# Side chains on an arginine-rich surface: redesigning a minibinder for holo-[acyl-carrier-protein] synthase

The binder covers a patch of helices and loops on bacterial holo-[acyl-carrier-protein] synthase, the enzyme that attaches the phosphopantetheine arm to acyl carrier protein. The patch mixes positive charge, from several arginines and a lysine, with greasy and aromatic side chains.

Target sequence: MIEIGRVARVLRRHPRRFLERVYTPEEVAFCRGRVPELAARFAAKEAVMKALGTGARSVAWRDIEVLPDRRGKPLVYLYGGAEARAEAIGLHAIDISLSHLADFAVAVVVSAQERREQEHDVARARLVERLRASGRLQ

Starting binder sequence: METEREEYQEEVTAYFRAIFARVSDEDTLFSLIELVKEFAEEDDEEARIVRTAMEKVLKEKLQ

The predicted pose of the binder on its target:
């Protein structure tokens, strides 16, 4: 019980400013403060930054978004500087795998067809609707 | 109280240890340092707690 109460306090006192700079509002809403989910997404963002070849200095962390499809497969969405860099090097879609362990994320960079990108957009829209309906997203 | 604050400080530090567990790349560490600088410009206690926690974790990884 004491550990549960302390976890609940940490979740209510999460460093919001860090979350806002590293994650999208949709990622925060999906993760619900669960550290394993946040850590896995942080590791995935780092792996994508390496695949883009720019290092973390050139691309904002929240320009790389990782959200599941309806089956729980992690999908990657790129915005801003990450999107621009991907266009510049001809990398149009990134498939990744997340470990069930909170400490590990594996990024597998593959060339993707445009159809997969449309499927990602649909999956994201459906997830966002679910998050709003549940009150987890404003 | 100071004991409660110290416990909270350690909880936030453990939070960042978990978030950054796989970070070892030097470019990534420098990017995190830039994030810490954003909190250094803020004058509230939560921002200072977050900064202290991140700095501690980053120092551990640079050692």
């Amino acid at each position: 019980m004491i550990e549960i109460g302390r976890v609940a306090r940490v979740l209510r006192r999460h460093p919001r400013r860090f979350l806002e700079r590293v994650y999208t509002p949709e990622e925060v809403a999906f993760c619900r403060g669960r550290v394993p989910e946040l850590a896995a997404r942080f590791a995935a963002k780092e792996a994508v930054m390496k695949a883009l070849g720019t290092g973390a200095r050139s691309v904002a962390w929240r320009d790389i978004e990782v959200l599941p499809d309806r089956r729980g497969k992690p999908l990657v969405y790129l915005y801003g500087g990450a999107e621009a860099r991907a266009e510049a090097i001809g990398l149009h879609a990134i498939d990744i795998s997340l470990s069930h362990l909170a400490d590990f994320a594996v990024a597998v960079v593959v060339s993707a067809q445009e159809r997969r990108e449309q499927e990602h957009d649909v999956a994201r829209a459906r997830l966002v609707e679910r998050l709003r309906a549940s009150g987890r997203l404003q | 109280m100071e004991t409660e604050r110290e416990e909270y400080q350690e909880e936030v530090t453990a939070y960042f240890r978990a978030i950054f567990a796989r970070v070892s790349d030097e470019d990534t560490l420098f990017s995190l340092i830039e994030l810490v600088k954003e909190f250094a410009e803020e004058d509230d206690e939560e921002a200072r707690i977050v900064r202290t926690a991140m700095e501690k974790v980053l120092k551990e990884k640079l050692q």

On the target, R13, R16, R17 and R21 supply much of the charge, while F18, L38, F42 and W61 offer nonpolar surface. E46 is an acidic exception. The binder is a 63-residue protein with three helices.

Structures and outcomes alike are computed: each call on binding rests on how the interface scores in a predicted structure, not on a measurement. Whether any of these proteins really binds is unknown. Every variant is built on the parent sequence, meaning the best design so far, and replaces it only if it is predicted to do better.

## I19Y and L35V

I19 is in the binder's helix 1 and L35 in helix 2. The starting design has no settled pose on the target, so neither has a dependable contact. Does the I19Y, L35V variant gain or lose affinity compared with the parent sequence?

Result: It is predicted to lose affinity. The edits are dropped. The variant has no trustworthy pose either, so contacts cannot explain the drop or divide it between the two edits.

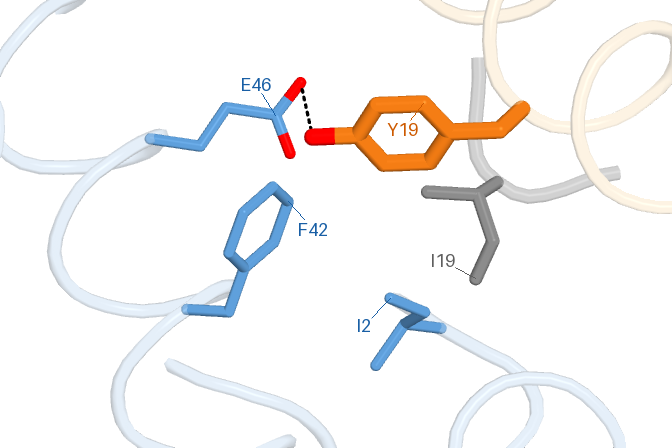
Close-up of I19Y, the old binder laid onto the new pose, with the old side chain gray, the new one orange and target residues I2, F42 and E46 blue. Throughout, dashed lines are the polar contacts of just the one model drawn; the text goes by what most predictions agree on, which may be fewer bonds.

## Y8L

Y8 lies near the start of helix 1, again without a dependable contact. When compared with the parent sequence, does the Y8L variant improve binding to the target?

Result: Yes, predicted binding improves, and Y8L is carried forward. The binder's L8 now rests against the target's A8. A plain nonpolar side chain probably suits this small nonpolar neighbor better than tyrosine, with its polar hydroxyl.

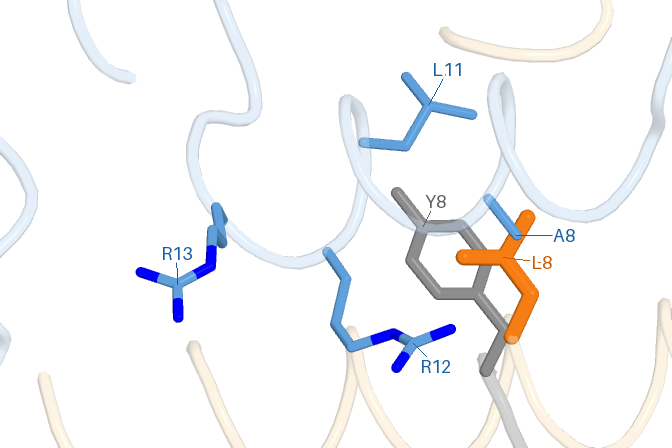
Close-up of Y8L with target residues A8, L11, R12 and R13.

## E46Y and V50L

Both positions are in helix 3. The binder's E46 packs against the target's L11, and V50 just grazes P15. What is the effect of E46Y with V50L on the binder's affinity?

Result: Predicted affinity decreases sharply, and the parent stays. The model no longer places the binder with confidence. E46Y removes a negative charge from a surface rich in arginine, which may hurt, but the pair cannot be separated.

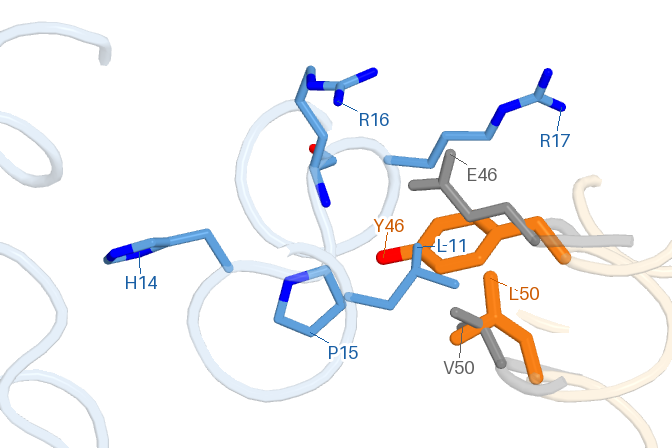
Close-up of E46Y and V50L, the variant laid onto the earlier design's pose, with target residues L11, H14, P15, R16 and R17.

## I19V, D25A and E46D

In the parent, I19 packs on the target's F18, L38 and F42. D25, in the loop after helix 1, packs on K50 but sits close to the like-charged E46 of the target. The binder's own E46 packs on L11. Do these three edits undermine what the parent sequence already does well?

Result: Yes, by prediction they undermine it badly, and none is kept. The pose is lost. I19V trims nonpolar bulk and D25A removes a charge beside a lysine; either might contribute, but nothing here isolates one.

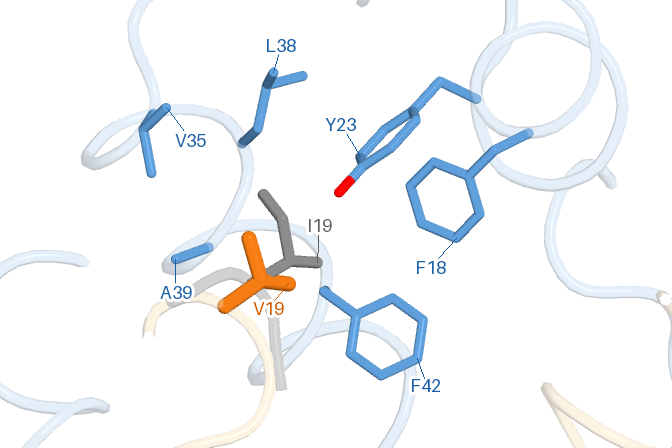
Close-up of I19V, the variant laid onto the earlier design's pose, with target residues F18, Y23, V35, L38, A39 and F42.

## T28H and E46I

T28, in helix 2, hydrogen-bonds to the target's E46 and packs on E46 and W61. The binder's E46 still packs on L11. Does the T28H, E46I variant gain or lose affinity?

Result: It loses a great deal of predicted affinity, so the parent is unchanged. No reliable pose remains. E46I takes away an acid facing a basic surface, a plausible cost, though T28H may share the blame.

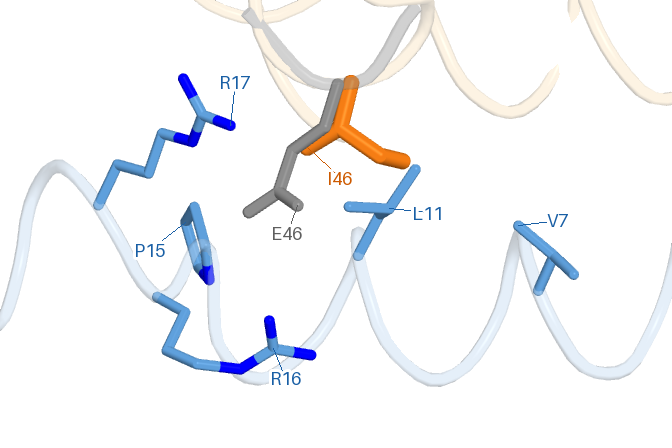
Close-up of E46I, the variant laid onto the earlier design's pose, with target residues V7, L11, P15, R16 and R17.

## L35Y

L35, in helix 2, packs on the target's R21. Does changing it alone to tyrosine improve binding over the parent sequence?

Result: No, predicted binding declines severely, and L35Y is rejected. The complex loses its settled pose. Tyrosine is bulkier and carries a polar hydroxyl, so it may simply not be accommodated where leucine was.

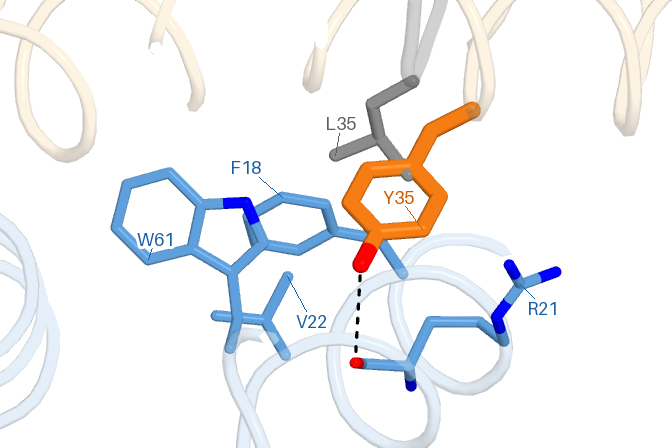
Close-up of L35Y with target residues F18, R21, V22 and W61.

## F16L

F16, in helix 1, packs on the target's P15 and F18. What does F16L do to the binder's affinity?

Result: Predicted affinity decreases, and F16 stays. L16 keeps F18 but loses P15. D25 gains a salt bridge with K50, evidently not enough to compensate. The likely reason is that leucine is smaller and lacks the aromatic ring.

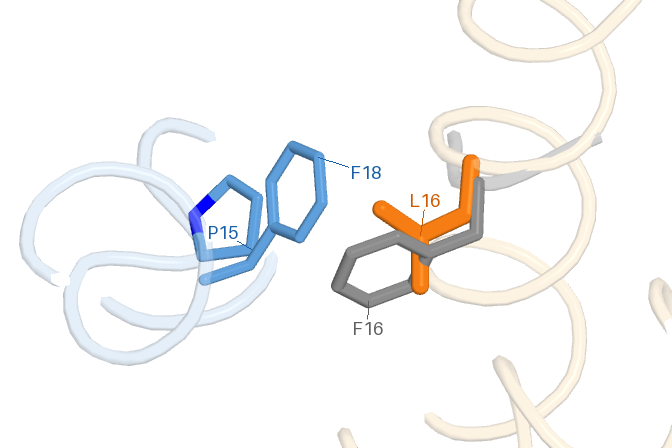
Close-up of F16L with target residues P15 and F18.

## E11D and Y15F

Both residues are in helix 1. E11 packs on the target's R12 and forms a salt bridge with it; Y15 packs on P15 and V35. Do E11D and Y15F undermine the parent sequence's strengths?

Result: No, the variant is predicted to keep pace, but it does not replace the parent. D11 pairs with R6 instead of R12. F15 touches V7, L11, F18, V35 and L38, and I19 adds A39. The pair preserves one acid and one aromatic ring, which may be why little changes.

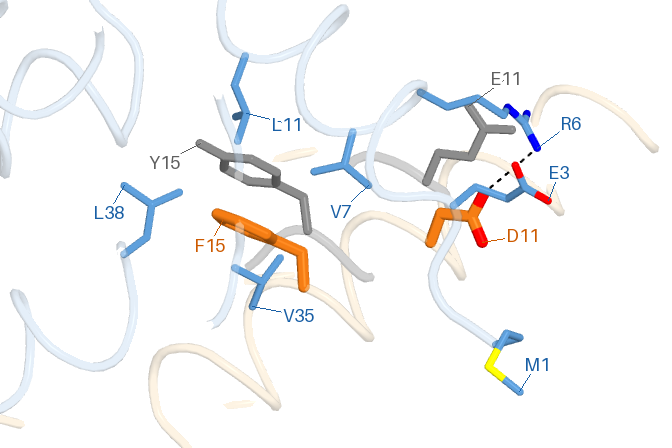
Close-up of Y15F and E11D with target residues M1, E3, R6, V7, L11, V35 and L38.

## V12A, R22T and L35M

V12 and R22 are in helix 1, L35 in helix 2. V12 grazes the target's L11. R22 packs on A102, hydrogen-bonds to its backbone and forms a salt bridge with D103. L35 packs on R21. Does this variant gain or lose affinity?

Result: It gains predicted affinity, and all three edits enter the parent. A12 has no steady contact, and T22 only brushes A43, E46 and A105. M35 packs on R21 and V22, while the binder's E46 gains a salt bridge with R13. Methionine keeps a sizeable nonpolar side chain at 35, which may help, but the three edits share the credit.

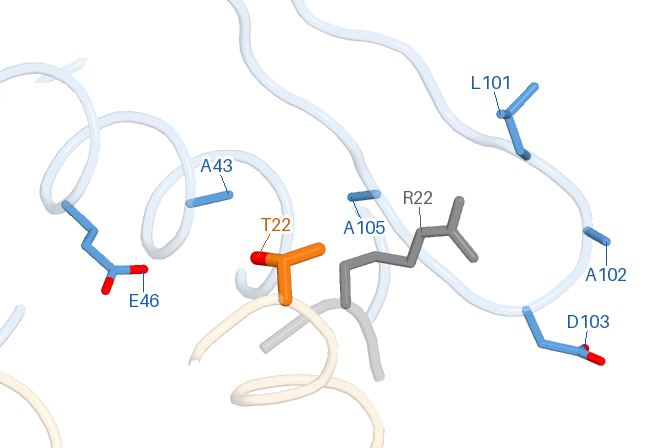
Close-up of R22T with target residues A43, E46, L101, A102, D103 and A105.

## E38R and E46V

E38, in helix 2, forms a salt bridge with the target's R21. The binder's E46 packs on V10 and forms a salt bridge with R13. Is binding improved by E38R with E46V?

Result: No, predicted binding declines steeply, and the parent stands. The pose falls apart. One edit sets positive charge near an arginine and the other deletes a negative charge, so lost charge pairing is the likely cause, in unknown shares.

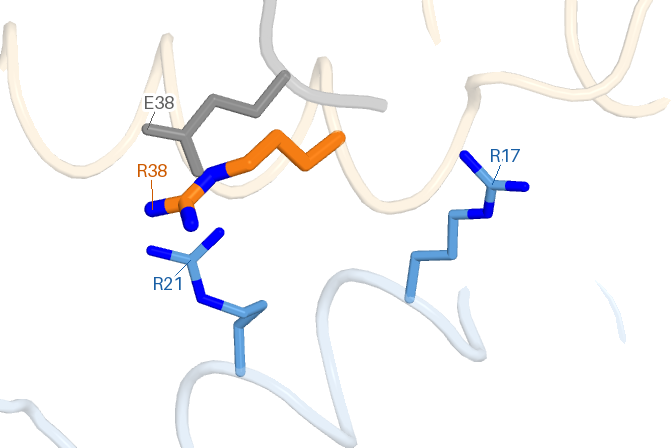
Close-up of E38R, the variant laid onto the earlier design's pose, with target residues R17 and R21.

## I19V

I19 now packs on the target's F18, V35, L38, A39 and F42. What is the effect of I19V, made alone, on affinity?

Result: No discernible effect is predicted, and isoleucine remains in the parent. V19 packs only on V35, but Y15 gains a hydrogen bond to the backbone of G33. Valine is still nonpolar, and that new bond may offset the lost packing.

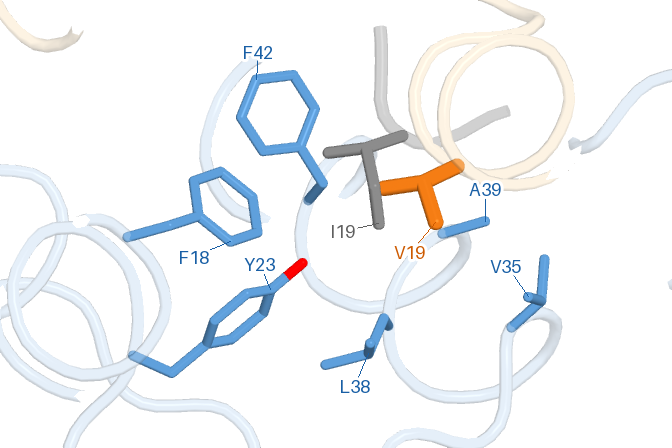
Close-up of I19V with target residues F18, Y23, V35, L38, A39 and F42.

## E11A and E46D

E11 grazes the target's V7. The binder's E46 packs on V10 and forms a salt bridge with R13. Do E11A and E46D together undermine the parent sequence?

Result: Yes, the prediction is that they undermine it, and neither is kept. A11 packs on V7, but D46 has no steady contact and M54 loses F18. The missing charge pair with R13 may matter, though E11A cannot be excluded.

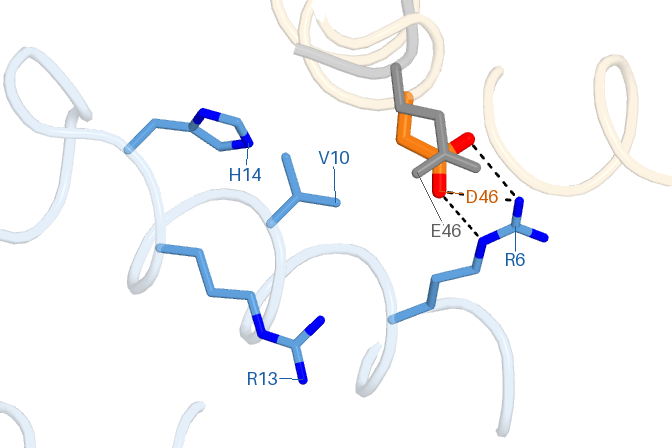
Close-up of E46D with target residues R6, V10, R13 and H14.

## E34D and A47S

E34, in helix 2, has no steady contact with the target. A47, in helix 3, packs on H14. Does the E34D, A47S variant gain or lose affinity?

Result: It gains affinity, according to the model, and both edits are carried forward. Yet D34 and S47 touch nothing steadily. F16 gains P15, while the binder's E46 loses its salt bridge with R13. These contacts do not account for the gain.

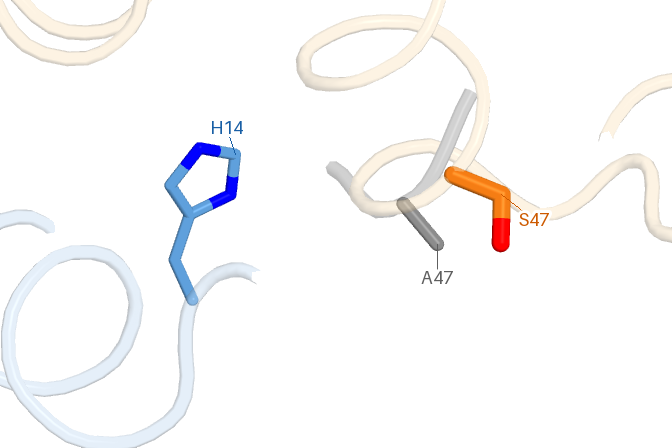
Close-up of A47S with target residue H14.

## E46D

The binder's E46 has no steady contact in this parent. Does E46D on its own improve binding?

Result: No, predicted binding is on a par, and glutamate stays. D46 packs on V10, while F16 loses P15. The negative charge survives the edit, which may explain the small effect.

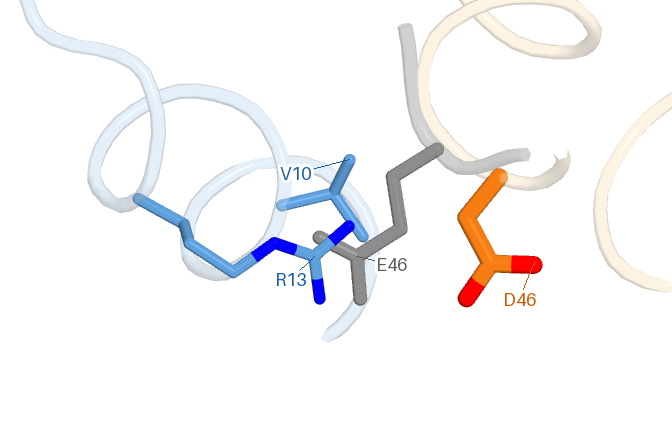
Close-up of E46D, the old binder laid onto the new pose, with target residues V10 and R13.

## E11Y and Y15W

E11 grazes the target's V7, and Y15 packs on P15 and V35. How do E11Y and Y15W together affect affinity?

Result: Predicted affinity increases, and both edits join the parent. The pose shifts. Y11 packs on H14, P15, L19, G33 and V35 and hydrogen-bonds to the backbone of G33. W15 packs on F18, L19, V22 and Y23 and hydrogen-bonds to Y23. L8 reaches H14 and P15, and D25 pairs with K50, although F16 loses P15 and I19 loses F18 and L38. Two large aromatic side chains probably cover more nonpolar surface, but their shares are unknown.

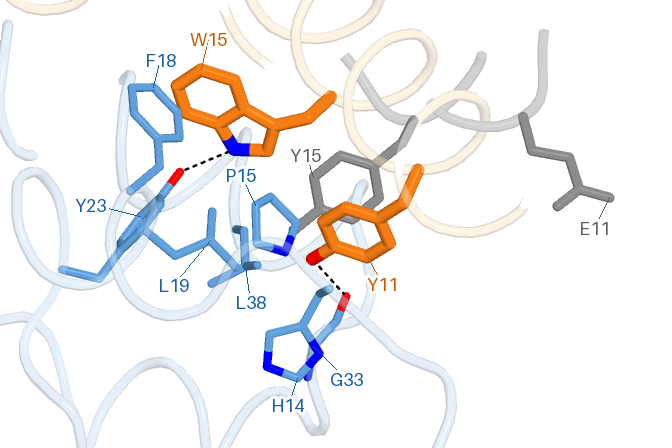
Close-up of Y15W and E11Y with target residues H14, P15, F18, L19, Y23, G33 and L38.

## A14E, S31V and E46M

A14, in helix 1, grazes the target's V35; S31, in helix 2, grazes R57 and W61. The binder's E46 now packs on P15 and R17, forms a salt bridge with R17 and hydrogen-bonds to the backbone of R17 and F18. Do the three edits undermine this?

Result: Yes, very heavily by prediction, and all are discarded. No dependable pose survives. Methionine cannot replace glutamate's charge, a likely part of the loss, but the other edits may add to it.

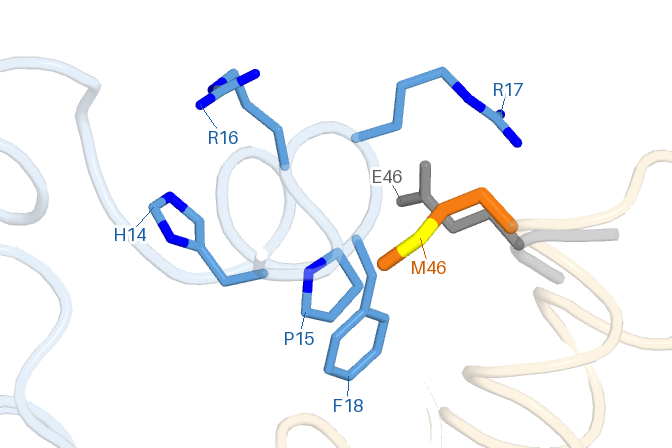
Close-up of E46M, the variant laid onto the earlier design's pose, with target residues H14, P15, R16, R17 and F18.

## S31Q

S31 still only grazes the target's R57 and W61. Does S31Q alone gain or lose affinity against the parent sequence?

Result: It gains predicted affinity and becomes the parent. Q31 packs on W61, as does L32, and E7 packs on and pairs with R13. In exchange, T28 leaves W61 and the binder's E46 loses its salt bridge with R17. Glutamine's longer side chain probably covers the tryptophan better than serine.

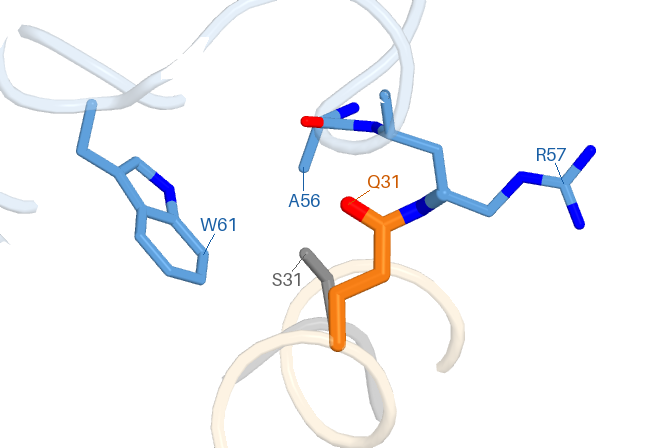
Close-up of S31Q with target residues A56, R57 and W61.

## A18V

A18, in helix 1, grazes the target's V35 and A39. Is binding improved by A18V?

Result: No, predicted binding is on a par, and alanine stays. V18 packs on V35, A39, D103 and F104. The larger nonpolar side chain touches more, yet the contacts do not show why this brings no gain.

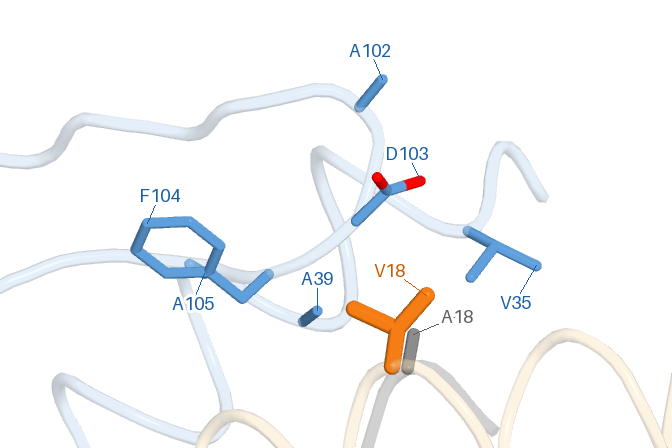
Close-up of A18V with target residues V35, A39, A102, D103, F104 and A105.

## The best design

The S31Q variant finishes as the overall best, predicted to be far better than the start. It carries Y8L, E11Y, V12A, Y15W, R22T, S31Q, E34D, L35M and A47S.

Final binder sequence: METEREELQEYATAWFRAIFATVSDEDTLFQLIDMVKEFAEEDDEESRIVRTAMEKVLKEKLQ

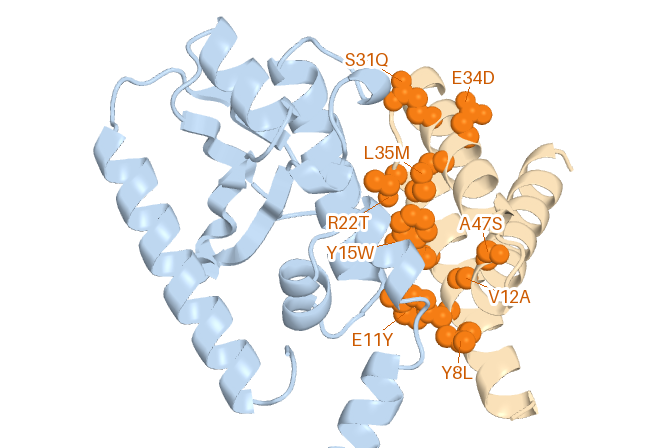
The whole final complex, target pale blue and binder pale orange, with side chains that differ from the start as orange spheres.

## What this target wants from a binder

The predictions favor acids facing the arginines. In the final model, E4 and E7 pair with R13, and E42 and D44 with R17. Position 46 of the binder should stay acidic: every variant with an uncharged residue there fares far worse, though always alongside other edits. Aspartate alone holds level.

Helix 1 needs nonpolar and aromatic side chains. Leucine serves at 8, and phenylalanine is better than leucine at 16. Tyrosine at 11 and tryptophan at 15 are favored as a pair. Isoleucine or valine is acceptable at 19.

In helix 2, glutamine at 31 suits W61. Methionine at 35 belongs to a favorable set, while tyrosine there is strongly disfavored. T28 and the loop residues S24 and D25 supply polar contacts around the target's E46 and K50; they are sensible to keep, though no edit tests them cleanly.

Avoid stripping acids from the arginine-facing side, shrinking F16, or adding bulk merely to touch more: A18V does that without a predicted gain.